# Fitting an antibody to a B12-binding domain

The target is a cobalamin B12-binding domain-containing protein from a Candidatus Lokiarchaeota archaeon. The site takes in its C-terminal helix, a neighbouring strand and loop residues near the N-terminus. Nothing here is measured: every structure and every change in binding is a model's prediction.

Target sequence: MKMQKKLKALTAKPGLDGHDRGVKIVNRIFMESGIEVIYIGNTMPEEIIRAGMDEDVDIIGLSILSSSYKVLIPEFLQLAEQNGLKGKMLLLGGIILPRDQKIYKEKGFAGVYGPGTNIHKVVDYIHQYFKDK

Starting antibody Fv: VH: EVKLDETGGGLVQPGRPMKLSCVASGFTFSDYYMNWVRQSPEKGLEWVAQIRPDLGNFETYYSDSVKGRFTISRDDSKSSVYLQMNNLRVEDMGIYYCTGETEYDEYWGQGTSVTVSS VL: DVVMTQTPLSLPVSLGDQASISCRSSQSLDNKYVEADIRWYLQKPGQSPKVLIYKVSNRASGVPDRFSGSGSGTDFTLKISRVEAEDLGVYFCSQGSRRRLTFGGGTKLEIK

Co-folded model of the target and the binder:
Amino acid sequence: MKMQKKLKALTAKPGLDGHDRGVKIVNRIFMESGIEVIYIGNTMPEEIIRAGMDEDVDIIGLSILSSSYKVLIPEFLQLAEQNGLKGKMLLLGGIILPRDQKIYKEKGFAGVYGPGTNIHKVVDYIHQYFKDK
Amino acid sequence: EVKLDETGGGLVQPGRPMKLSCVASGFTFSDYYMNWVRQSPEKGLEWVAQIRPDLGNFETYYSDSVKGRFTISRDDSKSSVYLQMNNLRVEDMGIYYCTGETEYDEYWGQGTSVTVSS
Amino acid sequence: DVVMTQTPLSLPVSLGDQASISCRSSQSLDNKYVEADIRWYLQKPGQSPKVLIYKVSNRASGVPDRFSGSGSGTDFTLKISRVEAEDLGVYFCSQGSRRRLTFGGGTKLEIK
């Protein structure tokens, strides 16, 4: 008989963005759905990468609602590529311009979501994503 | 009440195209993974294609038997999913069902008949 | 693709009998992270399939508790504890545990 392993997510707010209500809702719904959550708060991309690797997480979820995303998310993606985060599901939440959403999905984010997204449906997508693993 | 209404079936000659449509109501269409599934006496139920919701990046997937010939698409503003079928073959005939699913629920339409005959 | 093999092809019963239908996958559907996505359907004459069971063992809304699903790995079973006339028709299983959905060949539940 095979026991299912609990999915593990690292959630973080890149940089100094003070908007934390959305990520706290995400954390609560993930935990209620059986996903283990490690929340590291406001953290720079280098430390987010290190924490995700050190904790051997399955998912890295970033929440950013400030225009600083235009600098911080490309930096995160570059570091993720350099550090070989292959196999981890990358999720981005925030107010992201449609052109940037397309670029970030092409560069490795499995999903990019705006405010008001139904997080239970994100969990459904997470489950769908991991069915092939 | 949930409803999925397929249209567009009928008689078509081999090699010709046909487009199926499905209009949904009674659920939040934009959250659902939409499929076409066909049924024939020879092959039973056969999945044809899927299109994922926006949360799933609208990714599309096809069975090997239709890849390159069929295109699934959706229009969330009209709660509709479509199947463009090109170069139809006799083996494509059957009843085509529109289905919508999440992890916890699944809805089927009543089906539309596709007959491929010279 | 995962091949789903259903047995029996035909299951004649008397009303009130227990019924059991087997579905076997060509590959293990065990997954490290998520439950197997096995669904069971009933198709009555002239109708489209309707979902009875999802995720191996969960009854869909409005489905009576005389229906139960079980299984793991490659072997999955639908049981009907007391067959009623409304239960007659063709039963299908499916797997959605892989990207490509596949269906069993069907089991006709009919009055002997």

Numbering runs sequentially along each chain. H: and L: mark the antibody's heavy and light chains, and unprefixed residues belong to the target. Each mutant is made from, and compared with, the incumbent, the best design so far.

## Along the C-terminal helix

Would H:Asp31 to Trp, H:Glu103 to His and L:Asp37 to Tyr disrupt binding? Yes, binding is predicted to suffer badly. In the incumbent, H:Asp31 (CDR-H1) lies against Lys121, H:Glu103 (CDR-H3) hydrogen-bonds to His127, and L:Asp37 (CDR-L1) forms a salt bridge with Lys131. The mutant cannot be placed reliably. Removing acids beside lysines may hurt, but no substitution is isolated.

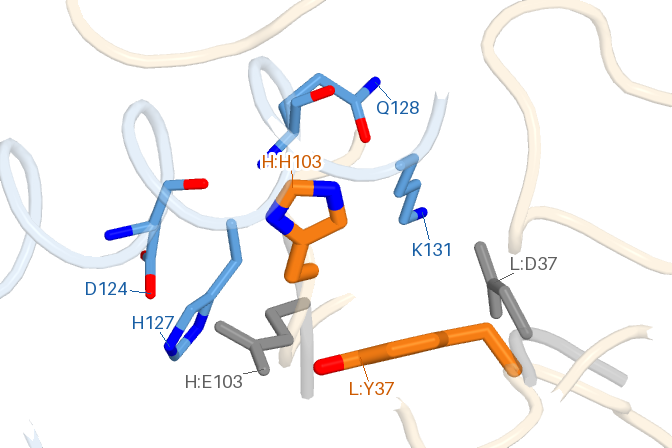
H:Glu103 to His and L:Asp37 to Tyr overlaid on the incumbent's pose near Asp124, His127 and Lys131, with old side chains gray, new ones orange and target residues blue. The close-ups each come from a single predicted structure, whose polar contacts are dashed; some don't hold up in repeat predictions, and the text doesn't count them.

Assume H:Gly56 to Arg is introduced. Is binding predicted to drop? Yes, steeply. This CDR-H2 glycine only grazes Tyr125, and with arginine no dependable pose emerges. A long side chain may not fit so near the helix.

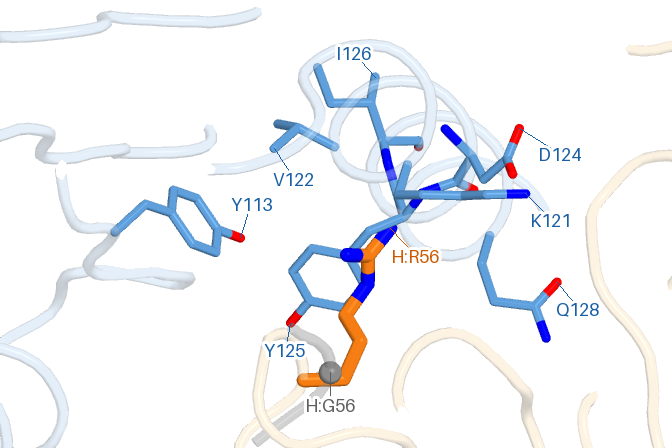
H:Gly56 to Arg overlaid on the incumbent's pose near Asp124 and Tyr125.

With H:Leu55 to Trp and L:Asn31 to Tyr, does the binder become less sticky? Yes, it is predicted to be far less sticky. H:Leu55 rests on Tyr113 and Lys121, while L:Asn31 hydrogen-bonds to the backbone of Phe130 and Lys131. Either larger ring could spoil that fit, and the mutant's position is uncertain.

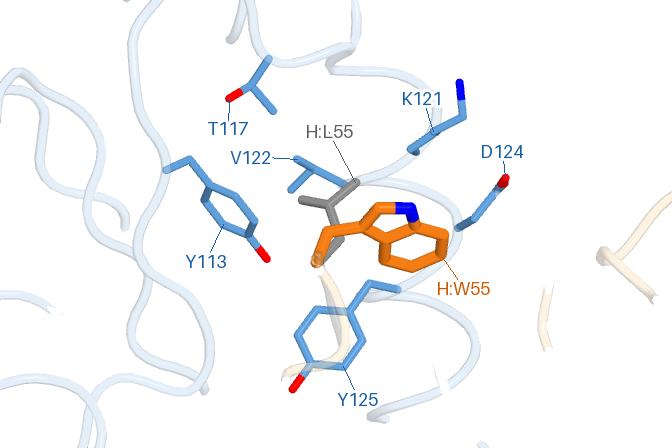
H:Leu55 to Trp near Tyr113, Lys121 and Tyr125.

## The light-chain loops and their heavy-chain partners

Would H:Asp54 to Leu and L:Val34 to Tyr disrupt binding? Yes, severe disruption is predicted, with no trustworthy pose. H:Asp54 has no lasting target contact, whereas L:Val34 nestles against His127 and Lys131 and bonds through its backbone to Gln4. Crowding there is one possible cause.

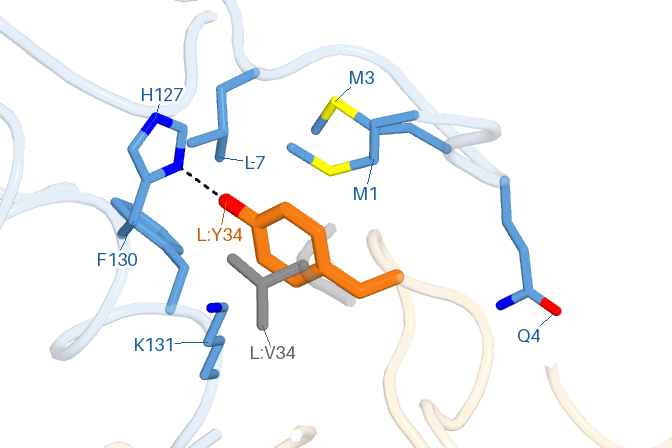
L:Val34 to Tyr near Gln4, His127 and Lys131.

Assume H:Asp31 to Glu, L:Glu35 to Thr and L:Ser97 to Arg are introduced. Is binding predicted to drop? Yes, sharply, and the complex is poorly defined. H:Asp31 meets Lys121, L:Glu35 brushes Gln4, and L:Ser97 (CDR-L3) skims Lys131 and Asp132. Arginine adds bulk and positive charge beside a lysine, though any of the substitutions could be responsible.

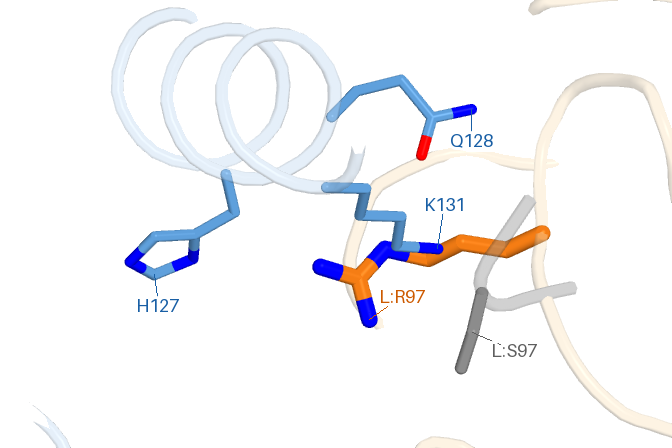
L:Ser97 to Arg overlaid on the incumbent's pose near Gln128 and Lys131.

Do H:Arg52 to Asp and L:Gly96 to Lys make the binder less sticky? Yes, much less in the model, which finds no convincing placement. H:Arg52 leans on Gln128, and the backbone of L:Gly96 hydrogen-bonds to Lys131. Reversing the first residue's charge, or adding a side chain at the second, could upset this close approach.

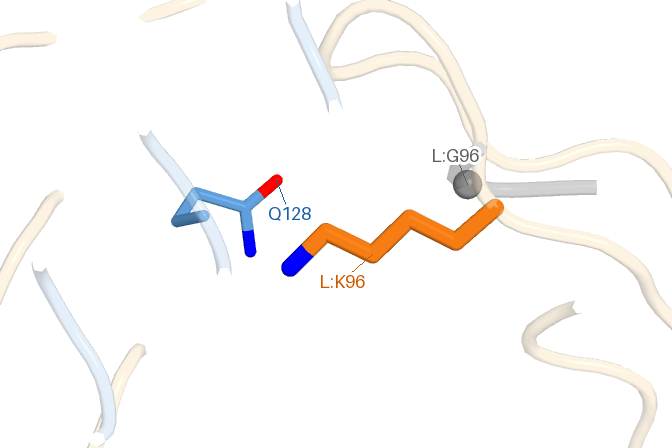
L:Gly96 to Lys near Gln128.

## CDR-H2 and the surrounding loops

Would H:Gly56 to Phe disrupt binding? Yes, a large loss is predicted. The glycine sits at the edge of Tyr125, and phenylalanine leaves the pose unresolved. Since charged and aromatic replacements fare alike, size is the likelier obstacle.

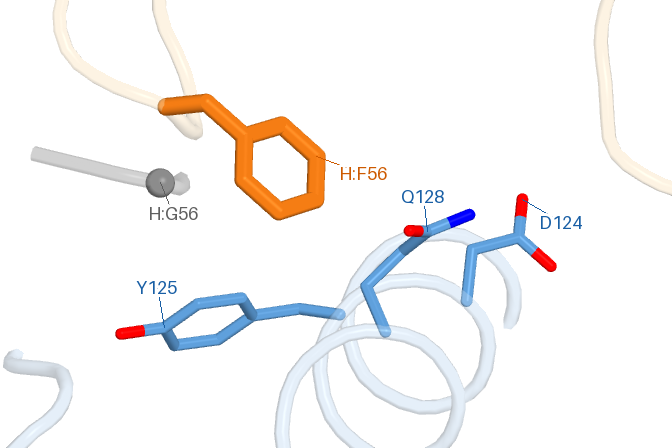
H:Gly56 to Phe near Asp124, Tyr125 and Gln128.

Assume H:Asp54 to Trp is introduced. Is binding predicted to drop? Yes, it is predicted to fall. The aspartate holds no steady contact, while tryptophan reaches Tyr113. The contacts do not explain the decline, but they show that an added contact need not be an improvement.

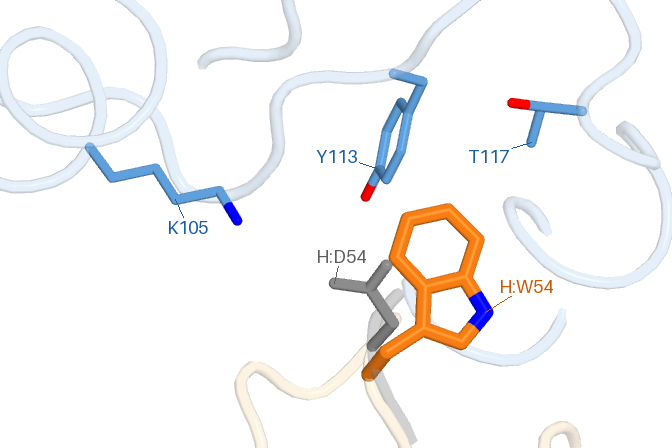
H:Asp54 to Trp near Lys105, Tyr113 and Thr117.

With H:Tyr33 to Phe and L:Glu35 to Pro, is the binder less sticky? Yes, far less by prediction, and no reliable complex forms. H:Tyr33 lies against Gln128, and L:Glu35 just reaches Gln4. One substitution removes a hydroxyl and the other constrains a loop, but these contacts offer no clear explanation.

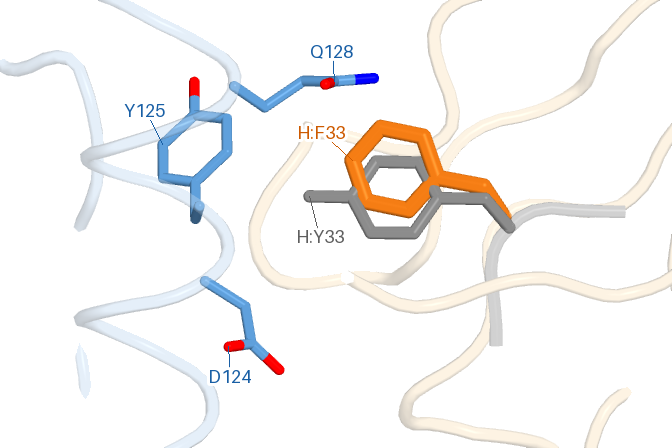
H:Tyr33 to Phe overlaid on the incumbent's pose near Tyr125 and Gln128.

Would H:Asp31 to Lys and L:Asn31 to Tyr disrupt binding? Yes, predicted binding falls greatly and the pose is in doubt. The lysine would put a like charge beside Lys121, and the tyrosine replaces the amide that bonds to the backbone of Phe130 and Lys131. Either could be costly.

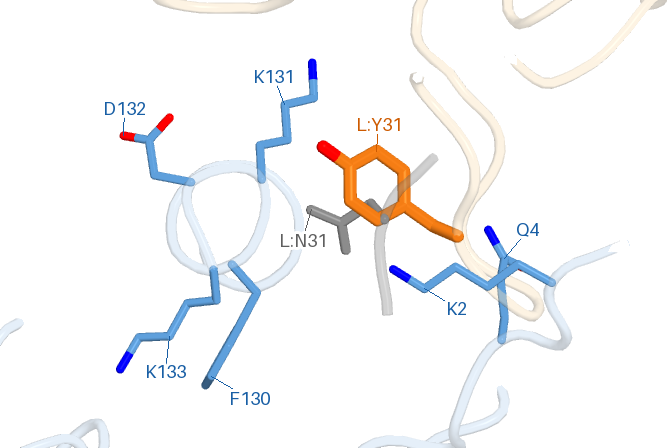
L:Asn31 to Tyr overlaid on the incumbent's pose near Phe130 and Lys131.

Assume H:Pro53 to Tyr and L:Arg99 to Lys are introduced. Is binding predicted to drop? No, it is predicted to rise, and this mutant becomes the incumbent. The proline has no steady contact, but tyrosine lies along Lys121 and hydrogen-bonds to its backbone and to Asp124. H:Asp31 gains a salt bridge with Lys121, and H:Leu55 reaches Tyr125. These gains seem to outweigh the loss of the L:Arg99 salt bridge to Asp132 and some H:Asn57 contacts, although neither substitution is tested alone.

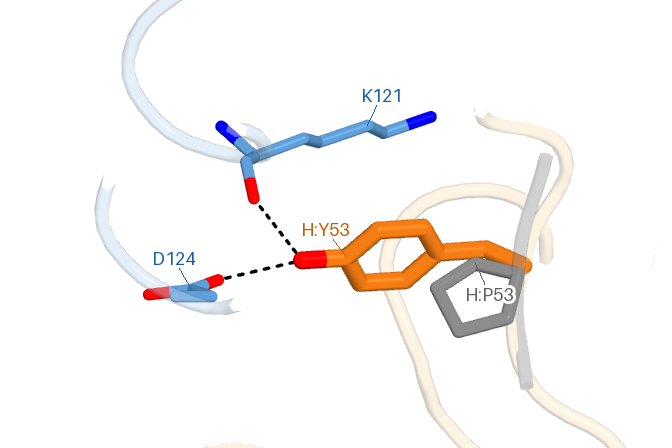
H:Pro53 to Tyr near Lys121 and Asp124, with the old binder laid onto the new pose.

## The faces around Tyr125, Gln128 and Phe130

Do H:Tyr53 to Phe, H:Glu103 to Leu and L:Val34 to Gly make the binder less sticky? Yes, weaker binding is predicted, so the incumbent stays. Phenylalanine still touches Lys121 but lacks the tyrosine's hydrogen bonds. Leucine trades a hydrogen bond to His127 for packing on His127 and Gln128, and glycine gives up the valine's hold on His127 and Lys131. The pose also shifts, which makes blame hard to assign.

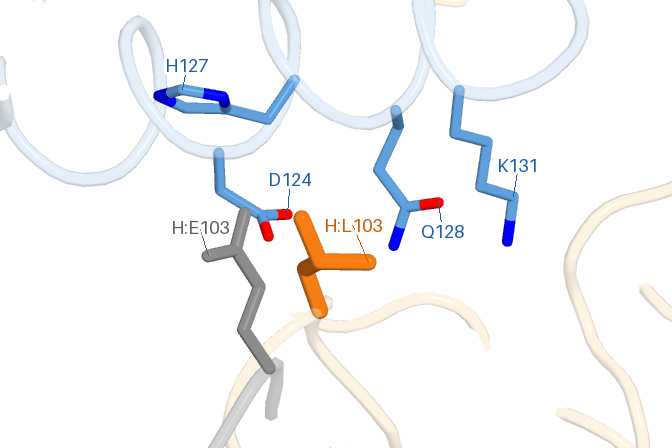
H:Glu103 to Leu near Asp124, His127, Gln128 and Lys131.

Would H:Tyr33 to Phe alone disrupt binding? No, it is predicted to enhance binding greatly, and it is carried forward. Both rings rest on Gln128, but H:Tyr53 now also packs against Tyr125 and hydrogen-bonds to its backbone. Dropping the hydroxyl may let the loops settle closer. The earlier loss with this substitution presumably reflects its partner or the different background.

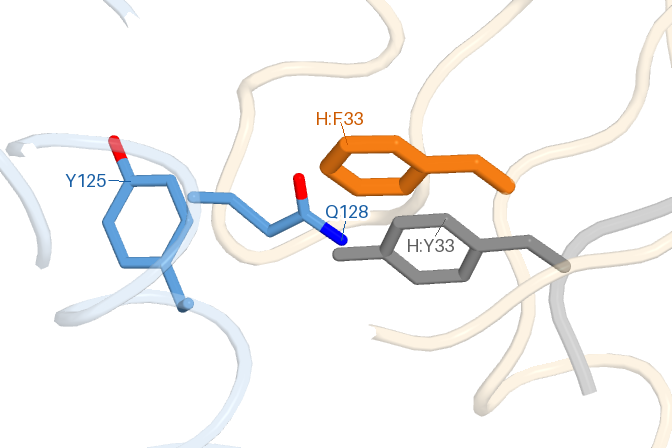
H:Tyr33 to Phe near Tyr125 and Gln128.

Assume H:Thr102 to Lys and L:Tyr33 to Ala are introduced. Is binding predicted to drop? Yes, and the incumbent is kept. Like threonine, lysine only skims Asp124, forming no salt bridge. Alanine keeps the tyrosine's contact with Leu7 and Phe130 but cannot reach Asp58 or Lys133. H:Tyr53 also loses its hydrogen bonds to Asp124 and Tyr125, so the cost may be spread across both chains.

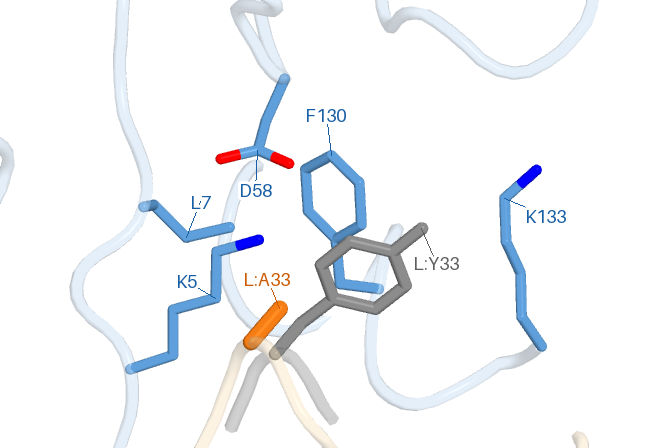
L:Tyr33 to Ala near Leu7, Asp58, Phe130 and Lys133.

With H:Gly56 to Ala, H:Glu103 to Leu and L:Glu35 to Pro, is the binder less sticky? No, it is predicted to be stickier, and it becomes the incumbent. Alanine's methyl group rests on Tyr125, apparently fitting where larger groups do not. Leucine removes a negative charge beside Asp124 and packs against His127, Gln128 and Lys131, while H:Tyr104 takes over hydrogen bonding to His127. Proline, like glutamate, merely brushes Gln4. Credit belongs to the set, since the leucine and proline each also appear in weaker mutants.

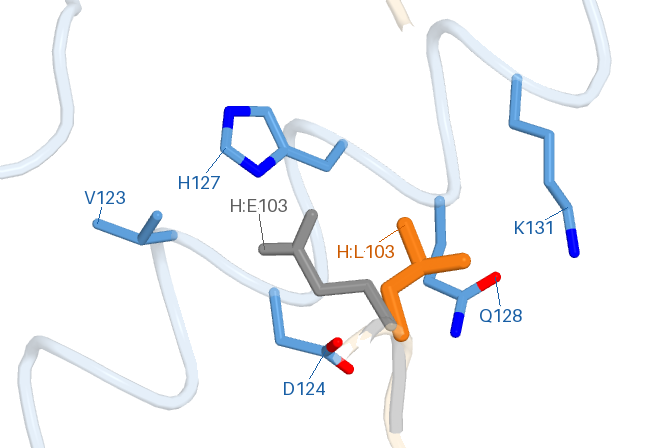
H:Glu103 to Leu near Asp124, His127, Gln128 and Lys131.

Would H:Ser30 to Ala, H:Asp54 to His and H:Leu55 to Ala disrupt binding? Yes, the predicted loss is large, and none is kept. H:Ser30 loses its backbone hydrogen bond to Lys121. Histidine abandons the salt bridge that H:Asp54 now makes with Lys121 and meets Lys105, Phe109 and Ala110 instead. Alanine touches Ala110, Tyr125 and Tyr129 but gives up leucine's seat on Tyr113, Lys121 and Val122. Together they probably loosen the hold around Lys121.

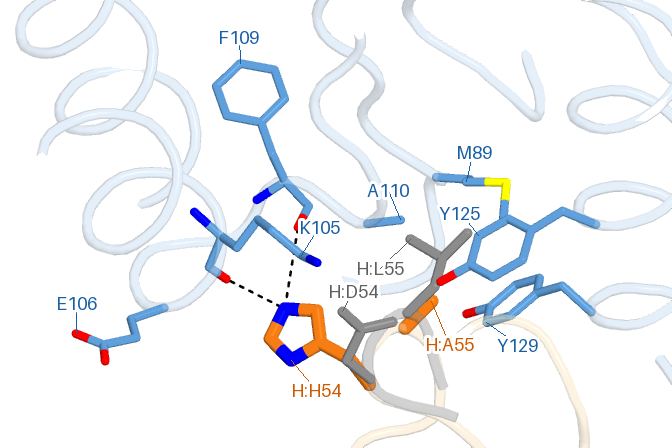
H:Leu55 to Ala and H:Asp54 to His near Lys105, Ala110 and Tyr125, with the old binder laid onto the new pose.

## The whole interface

The best design carries H:Tyr33 to Phe, H:Pro53 to Tyr, H:Gly56 to Ala, H:Glu103 to Leu, L:Glu35 to Pro and L:Arg99 to Lys. It is predicted to bind far better than the start, with a confidently modelled interface.

Its sequence: VH: EVKLDETGGGLVQPGRPMKLSCVASGFTFSDYFMNWVRQSPEKGLEWVAQIRYDLANFETYYSDSVKGRFTISRDDSKSSVYLQMNNLRVEDMGIYYCTGETLYDEYWGQGTSVTVSS VL: DVVMTQTPLSLPVSLGDQASISCRSSQSLDNKYVPADIRWYLQKPGQSPKVLIYKVSNRASGVPDRFSGSGSGTDFTLKISRVEAEDLGVYFCSQGSRKRLTFGGGTKLEIK

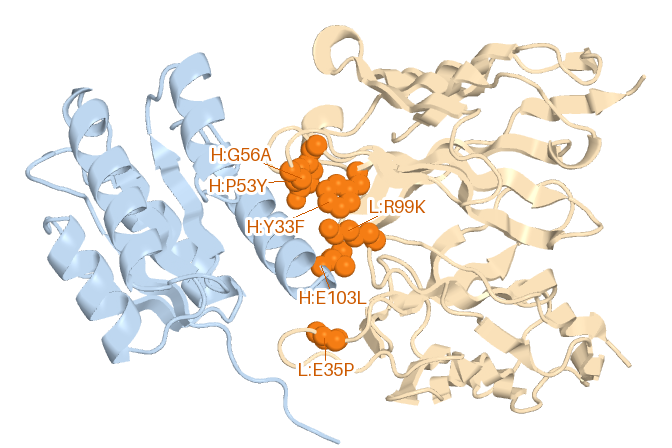
The final complex, with the target pale blue, the binder pale orange and side chains differing from the start as orange spheres.

The predictions favor a binder that follows the helix from Lys121 to Asp132 with complementary charges: H:Asp31 and H:Asp54 for Lys121, L:Asp37 for Lys131, and H:Arg52 for Asp132. Between them, they favor a hydrogen-bonding aromatic at H:53, leucine at H:55 and H:103, and phenylalanine at H:33, the only gain traced to a single substitution. In the light chain, the favored designs keep L:Asn31 bonded to the helix end, L:Tyr33 against Leu7 and Phe130, L:Val34 against His127 and Lys131, and L:Gly96 close to Lys131.

The clearest things to avoid are large side chains at H:56 and, on the starting background, tryptophan at H:54. With less certainty, since they come only in combinations, the predictions also disfavor added bulk in the close-fitting light-chain loops and the removal of acids facing the target's lysines.